Scientist: This site on the ribonuclease P protein component mixes positively charged arginines and lysines with exposed hydrophobic side chains. How does a minibinder cover the greasy parts while accommodating the charges beside them?

The target sequence is: MLPARFRMRHGDEFAQAISSGARSSTRRVVVHFFTGSTRAETARVGFVVSKAVGGAVQRNQVKRRLRAVMAEDLTELPTGAEVVVRALPSAAGASFAELRGDLRRSWRRAQEKDHRRHGSRVPTGGRVR

The starting binder is: QSTDSEEDREARRFARRFIARARREGIPDPRAEFEREAREYAKKRGDPDFLYLLAEHYYAEAQ

Computed backbone of the complex, before any changes:
């Protein structure tokens, strides 16, 4: 589903996205989005599903669904992005379509906030006059 | 349907207590010490992913 090379596996990556990334949330997910790594060549996506979400089977199901959503959007992620997705308890009862809508809105909003926070907007040469 | 679940309140309390102690004691590398303590807390709780809730609240409260 989500290729292994895009899966966040190291605590340093999680910590960096959470501490330095921009945050956005819906009722079902929280997303941290960070684009400042010069080491990573691919985007890295990590998932946090604590016991508040449910038992092991339910947590695995939620994690698999969130991975599937992010796999659909991989080509839109900037090179070197570090994205952490935390499931909230209400994610357990959501349909796949609800999770997809929530997660997609959240990561795009977080990315926009992250872009602003790093001051990486460049004045366009085409000035609107 | 708030993100302020019981887990979030617990994590926020942990982070606030740590930050207050770190300021009072002048801990040289408070981020590293927090991460160590948070990892141990999540381990005792039997919920490894709780580490990241703790971190989330620490970074929100510290900044």
């Amino acid at each position: 589903m989500l290729p292994a090379r895009f899966r966040m596996r190291h605590g340093d990556e999680f910590a960096q996205a959470i501490s330095s990334g921009a945050r956005s949330s819906t009722r079902r997910v929280v997303v941290h989005f960070f684009t400042g790594s010069t080491r990573a060549e691919t985007a890295r996506v990590g998932f946090v599903v604590s016991k508040a979400v449910g038992g092991a089977v339910q947590r695995n199901q939620v994690k698999r669904r969130l991975r599937a959503v992010m796999a659909e959007d991989l080509t839109e992620l900037p090179t070197g992005a570090e994205v952490v997705v935390r499931a909230l308890p209400s994610a357990a009862g959501a349909s796949f379509a609800e999770l997809r809508g929530d997660l997609r809105r959240s990561w795009r909003r977080a990315q926009e906030k992250d872009h602003r926070r790093h001051g990486s907007r460049v004045p366009t040469g085409g000035r609107v006059r | 349907q708030s993100t302020d679940s019981e887990e979030d309140r617990e994590a926020r309390r942990f982070a606030r207590r740590f930050i207050a102690r770190a300021r009072r004691e002048g801990i040289p590398d408070p981020r590293a010490e927090f991460e160590r303590e948070a990892r141990e807390y999540a381990k005792k709780r039997g919920d490894p992913d709780f580490l990241y809730l703790l971190a989330e609240h620490y970074y929100a409260e510290a900044q």

Colleague: We can compare variants, each against the best so far, which we'll call the working design. Every structure here is modelled, and every verdict on binding is a prediction from those models, not a measurement.

Scientist: What does Asp8→Glu/Asp47→Gln do to the starting binder?

Colleague: Computed binding goes down. Asp8, in the binder's first helix, forms a salt bridge with target Arg86. Asp47, in a loop, rests against target Ser50 and Lys51 and hydrogen-bonds to the Lys51 backbone. The variant has no reliable pose. Both side chains lengthen and one loses its charge, but we can't say which mutation is responsible.

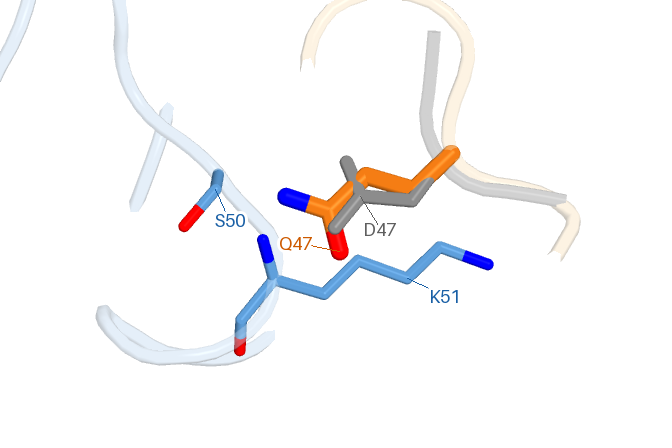
Asp47→Gln is overlaid on the earlier pose near target Ser50 and Lys51, with the old side chain gray, the new one orange and target residues blue. In every panel, a dashed line is a polar contact in that particular model; a bond that most other predictions lack is treated as absent in the text.

Scientist: And Glu7→Gln, in the first helix?

Colleague: Predicted binding is weaker. Glu7 hydrogen-bonds to target Ser50 and touches Ala52, while the glutamine's contacts are uncertain. Glutamine keeps the shape but removes the negative charge, which probably matters on such a basic surface.

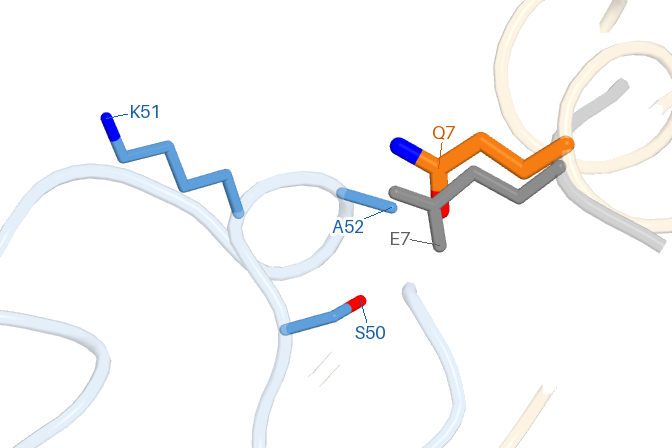
Glu7→Gln is overlaid on the earlier pose beside target Ser50, Lys51 and Ala52.

Scientist: What about Glu56→Leu, in the third helix?

Colleague: The modelled interface deteriorates. Glu56 lies against target Ile18 and His32 and forms salt bridges with Arg23 and Arg86. Leucine offers hydrophobic surface but cannot pair with arginine, which may be why no dependable binding arrangement emerges.

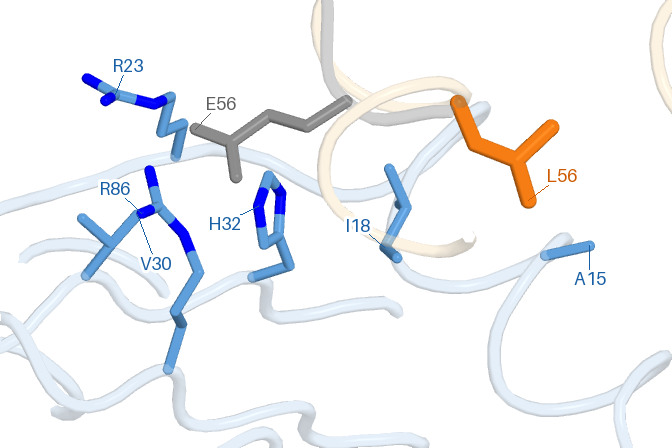
Glu56→Leu is overlaid on the earlier pose among target Ile18, Arg23, His32 and Arg86.

Scientist: How does Thr3→Phe/Glu56→Tyr fare?

Colleague: It is a predicted loss. Thr3, in the binder's N-terminal loop, normally touches target Leu88, and neither new ring can be placed with confidence. Losing the charge of Glu56 is a plausible cause, though the paired mutations leave that open.

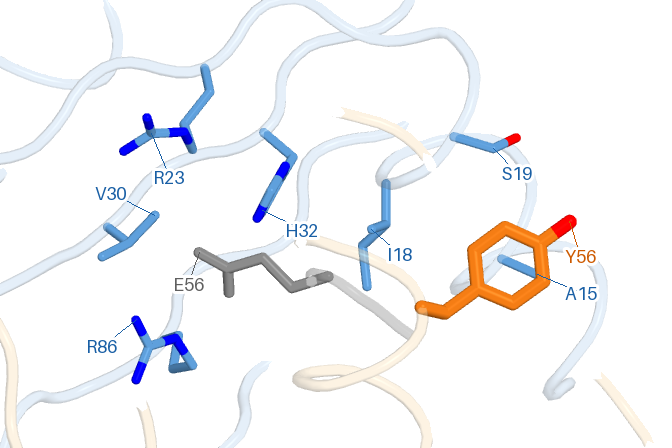
Glu56→Tyr is shown with target Ile18, Arg23, His32 and Arg86.

Scientist: What happens with Ala55→Met, in the third helix?

Colleague: Computed binding goes up greatly, and this becomes the working design. Alanine only grazes target Ile18, whereas methionine reaches Ala15 on the same target helix. Its long, flexible, nonpolar side chain probably fills space that a methyl group leaves empty. Binder Asp49 loses its contact with target Ser50 along the way.

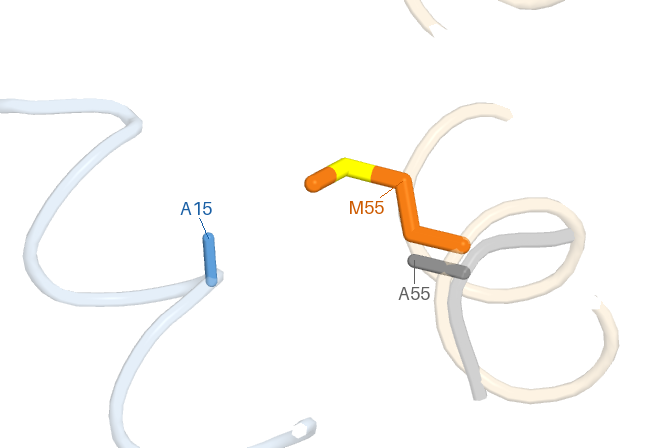
Ala55→Met is shown beside target Ala15.

Scientist: With Met55 in place, what does Ser5→Ile do?

Colleague: It is expected to reduce affinity sharply. Ser5, in the N-terminal loop, just brushes target Pro89, and the isoleucine design has no trustworthy pose. So light a contact hardly explains the loss, though the added bulk or missing hydroxyl might disturb the loop.

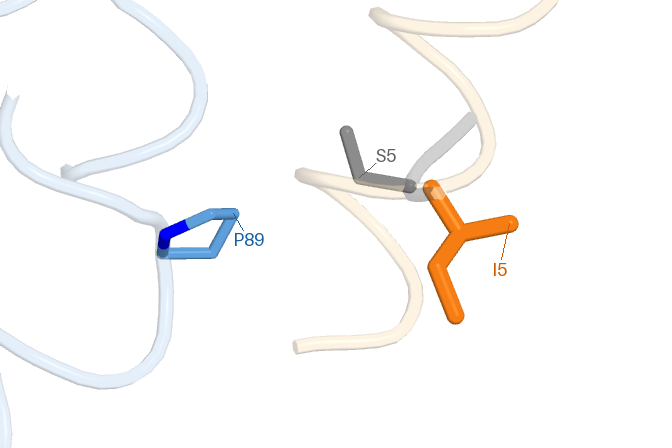
Ser5→Ile is overlaid on the earlier pose next to target Pro89.

Scientist: And Leu53→Trp, in the third helix?

Colleague: Predicted binding is much weaker. Leu53 sits against target Arg86, which also pairs with the binder's Asp8 and Glu56. Where tryptophan would sit is unclear, but its large, rigid ring may crowd that arrangement.

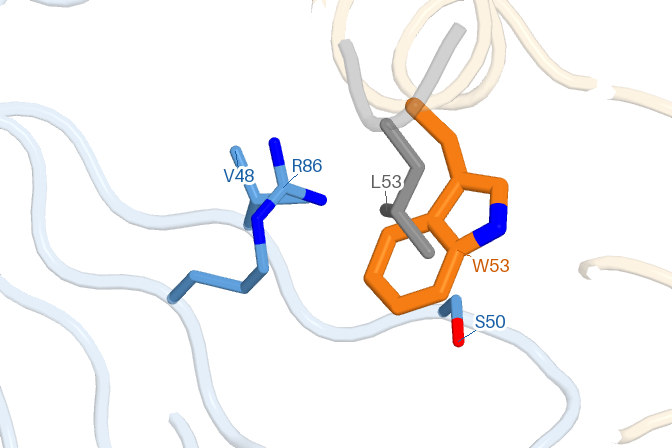
Leu53→Trp is shown with target Val48, Ser50 and Arg86.

Scientist: What comes of Asp49→Lys, earlier in that helix?

Colleague: A large predicted loss. In the working design, Asp49 contacts target Val48 and Val49, hydrogen-bonds to the Val49 backbone and forms a salt bridge with Lys63. A lysine side chain cannot accept that hydrogen bond and would face a like charge, which probably explains why the variant finds no convincing fit.

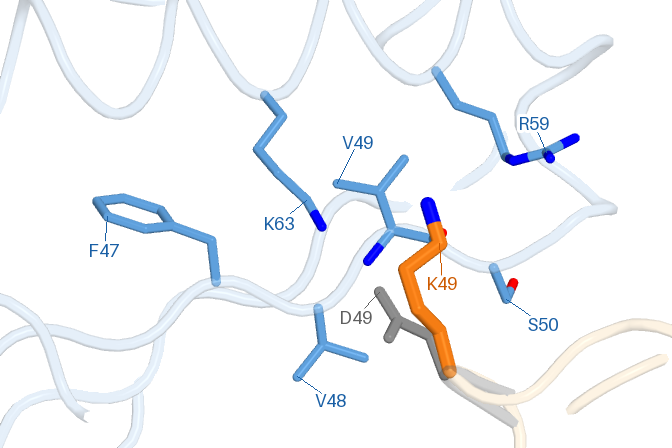
Asp49→Lys is overlaid on the earlier pose near target Val48, Val49 and Lys63.

Scientist: How about Glu56→Ala?

Colleague: The modelled interface deteriorates badly. Alanine touches target Ala15 and Ile18, but the His32 contact and the salt bridges from this position to Arg23 and Arg86 disappear, and the binder shifts. Its Thr3 gains a hydrogen bond to target Arg23, its Glu7 leans on target Ser50, and its Arg31 pairs with target Asp12. Meanwhile Glu7 leaves target Ala52, and binder Asp47 loses its Ser50 contact and its bond to the Lys51 backbone. The new contacts apparently don't replace what the glutamate provides.

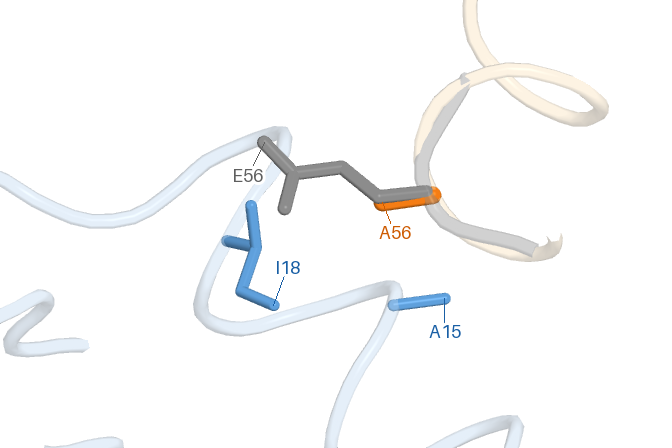
Glu56→Ala is shown near target Ala15 and Ile18, with the old binder overlaid on the new pose.

Scientist: What does Tyr52→Val do, also in the third helix?

Colleague: Computed binding goes down steeply. Tyr52 covers a hydrophobic patch made of target Phe14, Ile18 and Val48. The valine design can't be positioned reliably. Valine is hydrophobic too, but probably too short to span that patch.

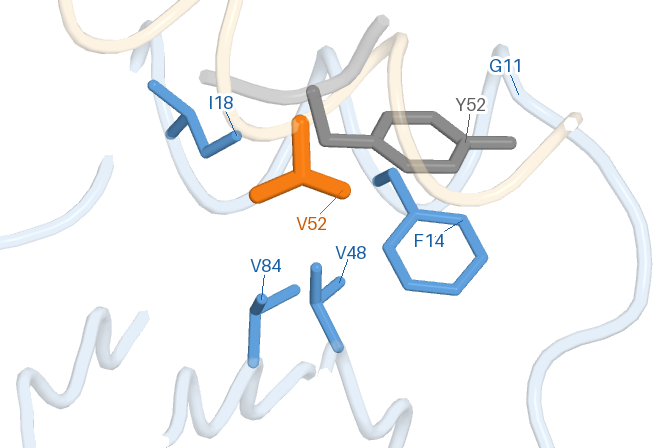
Tyr52→Val is shown with target Phe14, Ile18 and Val48.

Scientist: And Leu53→Gln/Glu56→Met together?

Colleague: They are expected to reduce affinity greatly. Both original residues meet target Arg86, leucine through packing and glutamate through charge. The mutations make the first position polar and the second neutral, and the pose becomes uncertain. Either or both could be responsible.

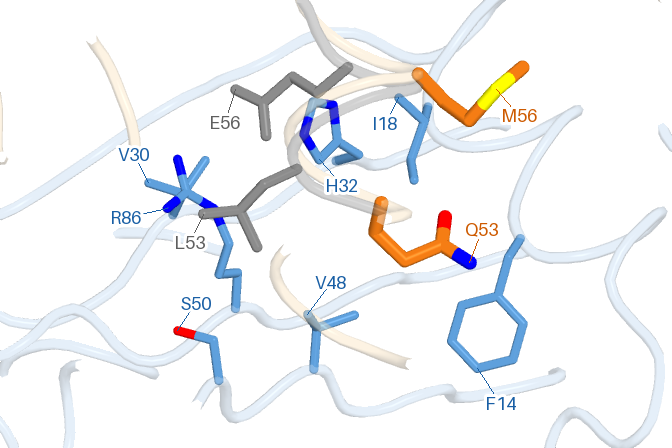
Leu53→Gln/Glu56→Met is overlaid on the earlier pose among target Ile18, His32, Val48 and Arg86.

Scientist: What about Thr3→Phe by itself?

Colleague: Predicted binding is about the same, so the working design keeps threonine. Phenylalanine trades the contact with target Leu88 for one with Arg27, suggesting an adaptable loop position. That points toward Glu56→Tyr as the trouble in the earlier pair, although that design lacks Met55.

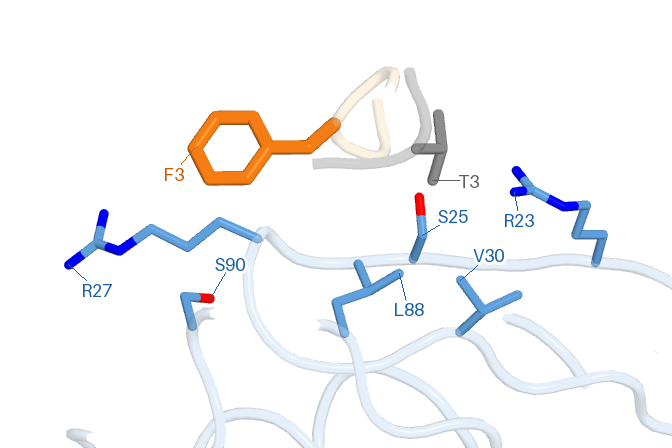
Thr3→Phe is shown with target Arg23, Arg27 and Leu88.

Scientist: How does Asp47→Leu/Glu56→Ile turn out?

Colleague: It brings a large predicted loss. Hydrophobic side chains replace the aspartate that bonds to the target's Lys51 backbone and the glutamate that pairs with its Arg23 and Arg86. No credible pose remains. Losing those polar interactions is a likely cause, but their shares can't be separated.

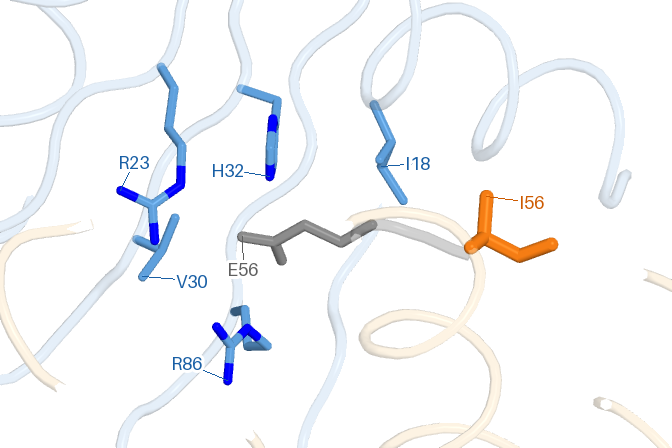
Glu56→Ile is overlaid on the earlier pose near target Ile18, Arg23, His32 and Arg86.

Scientist: And Tyr52→Gln?

Colleague: Predicted binding is far weaker. Glutamine reaches farther than valine, but it is polar and has no ring to lay across target Phe14, Ile18 and Val48. Its contacts are unresolved, yet the two substitutions together suggest that this patch needs a broad nonpolar surface.

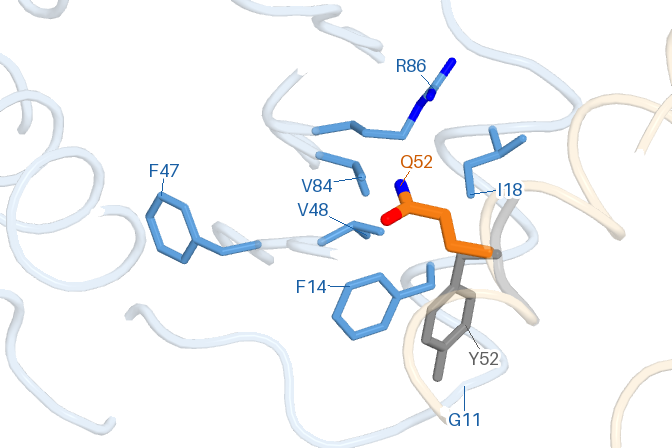
Tyr52→Gln is overlaid on the earlier pose beside target Phe14, Ile18 and Val48.

Scientist: What is the result of Ser2→Met/Leu53→Gln?

Colleague: The modelled interface deteriorates severely. Ser2, in the N-terminal loop, has no lasting contact with the target, while Leu53 rests on target Arg86. That makes the polar glutamine the likelier cause, but the variant lacks a reliable pose and Leu53→Gln isn't isolated.

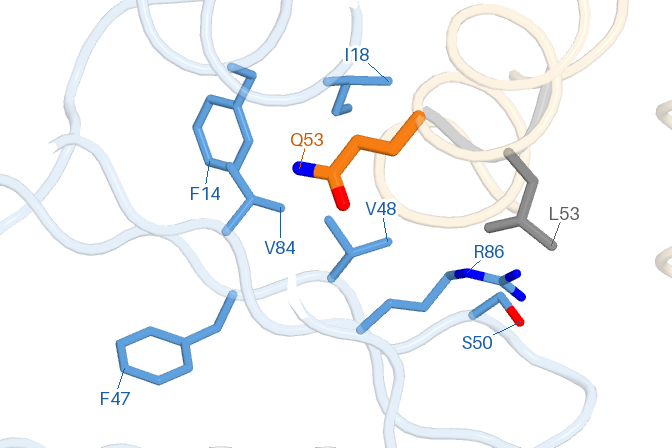
Leu53→Gln is overlaid on the earlier pose near target Val48, Ser50 and Arg86.

Scientist: What does Glu7→Gln do now that Met55 is present?

Colleague: Computed binding goes down a long way. Glu7 still hydrogen-bonds to target Ser50 and touches Ala52 in the working design, and the neutral amide again leaves the binder's placement in doubt. Packing at Met55 apparently doesn't make this charge dispensable.

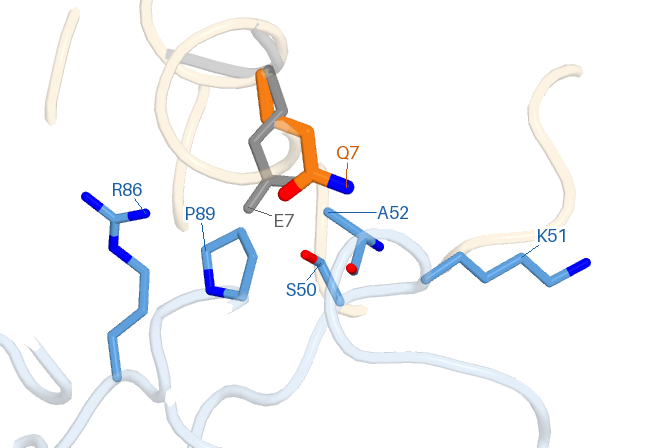
Glu7→Gln is overlaid on the earlier pose with target Ser50, Ala52 and Arg86.

Scientist: And Ser5→Thr?

Colleague: The modelled interface improves, and Thr5 joins Met55 in the working design. Where serine only skims target Pro89, threonine settles against it. It adds a methyl group while keeping the hydroxyl. Since isoleucine is also branched yet fares badly, the position seems to favor modest size, retained polarity or both.

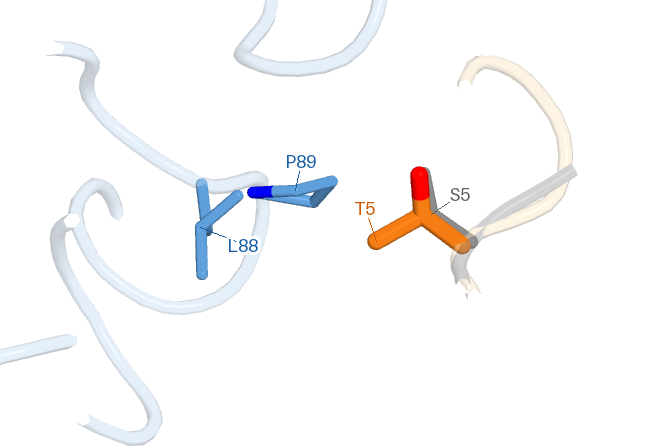
Ser5→Thr is shown beside target Leu88 and Pro89.

Scientist: What does Gln1→Phe/Leu53→Ile do to that design?

Colleague: It is expected to enhance affinity, and both mutations are kept. At the binder's tip, Gln1 makes glancing contact with target Arg23, and phenylalanine finds no consistent partner. Ile53 keeps the contact with target Arg86 and adds Val48. Its different branching may suit that hydrophobic surface, but neither mutation appears alone, so neither can take the credit.

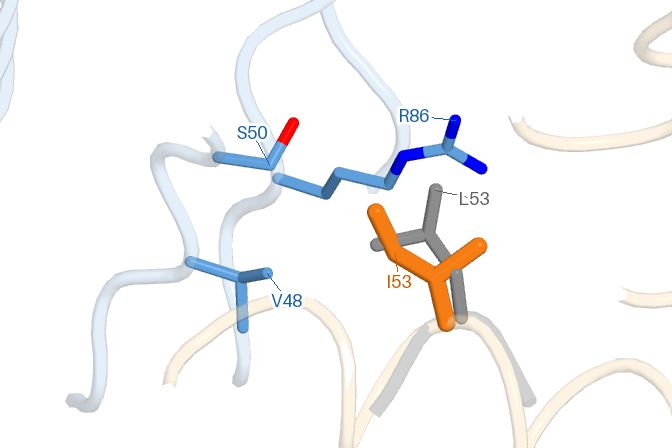
Leu53→Ile is shown with target Val48, Ser50 and Arg86.

Scientist: Which design is best overall?

Colleague: The one carrying Gln1→Phe/Ser5→Thr/Leu53→Ile/Ala55→Met. Its predicted binding is far stronger than the starting binder's, and its interface is modelled with confidence.

Its sequence is: FSTDTEEDREARRFARRFIARARREGIPDPRAEFEREAREYAKKRGDPDFLYILMEHYYAEAQ

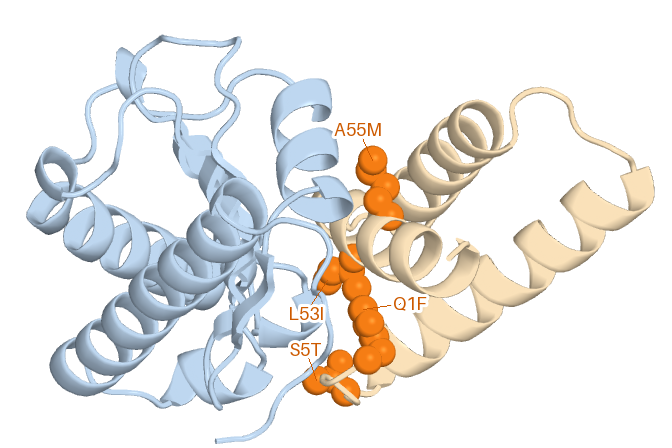
The whole final complex is shown with the target pale blue, the binder pale orange and the side chains that differ from the start as orange spheres.

Scientist: So what does this target want from a binder?

Colleague: The predictions favor hydrophobic packing along the binder's third helix, with acidic residues around it. That means a broad ring at Tyr52 over target Phe14, Ile18 and Val48, a medium aliphatic residue at position 53 by target Arg86, and a long nonpolar side chain at Met55 reaching target Ala15. In the N-terminal loop, a small threonine at position 5 suits target Pro89.

Among the acids, they favor Glu56 facing target Arg23 and Arg86, Asp49 at the target's Val49 backbone, and Glu7 at target Ser50. In the final model, Glu7 also pairs with target Arg86. Binder Asp8 and Asp47 look worth keeping, though that evidence comes from paired mutations. Binder Arg31 and Tyr59 meet target Ser19, and the Gly46 backbone bonds to target Lys51, but their importance is untested.

The predictions argue against neutralizing or reversing those acids, shrinking Tyr52, putting isoleucine at position 5, or making position 53 very bulky or, probably, polar. They favor added hydrophobic contact where it fits and leaves the charged interactions intact.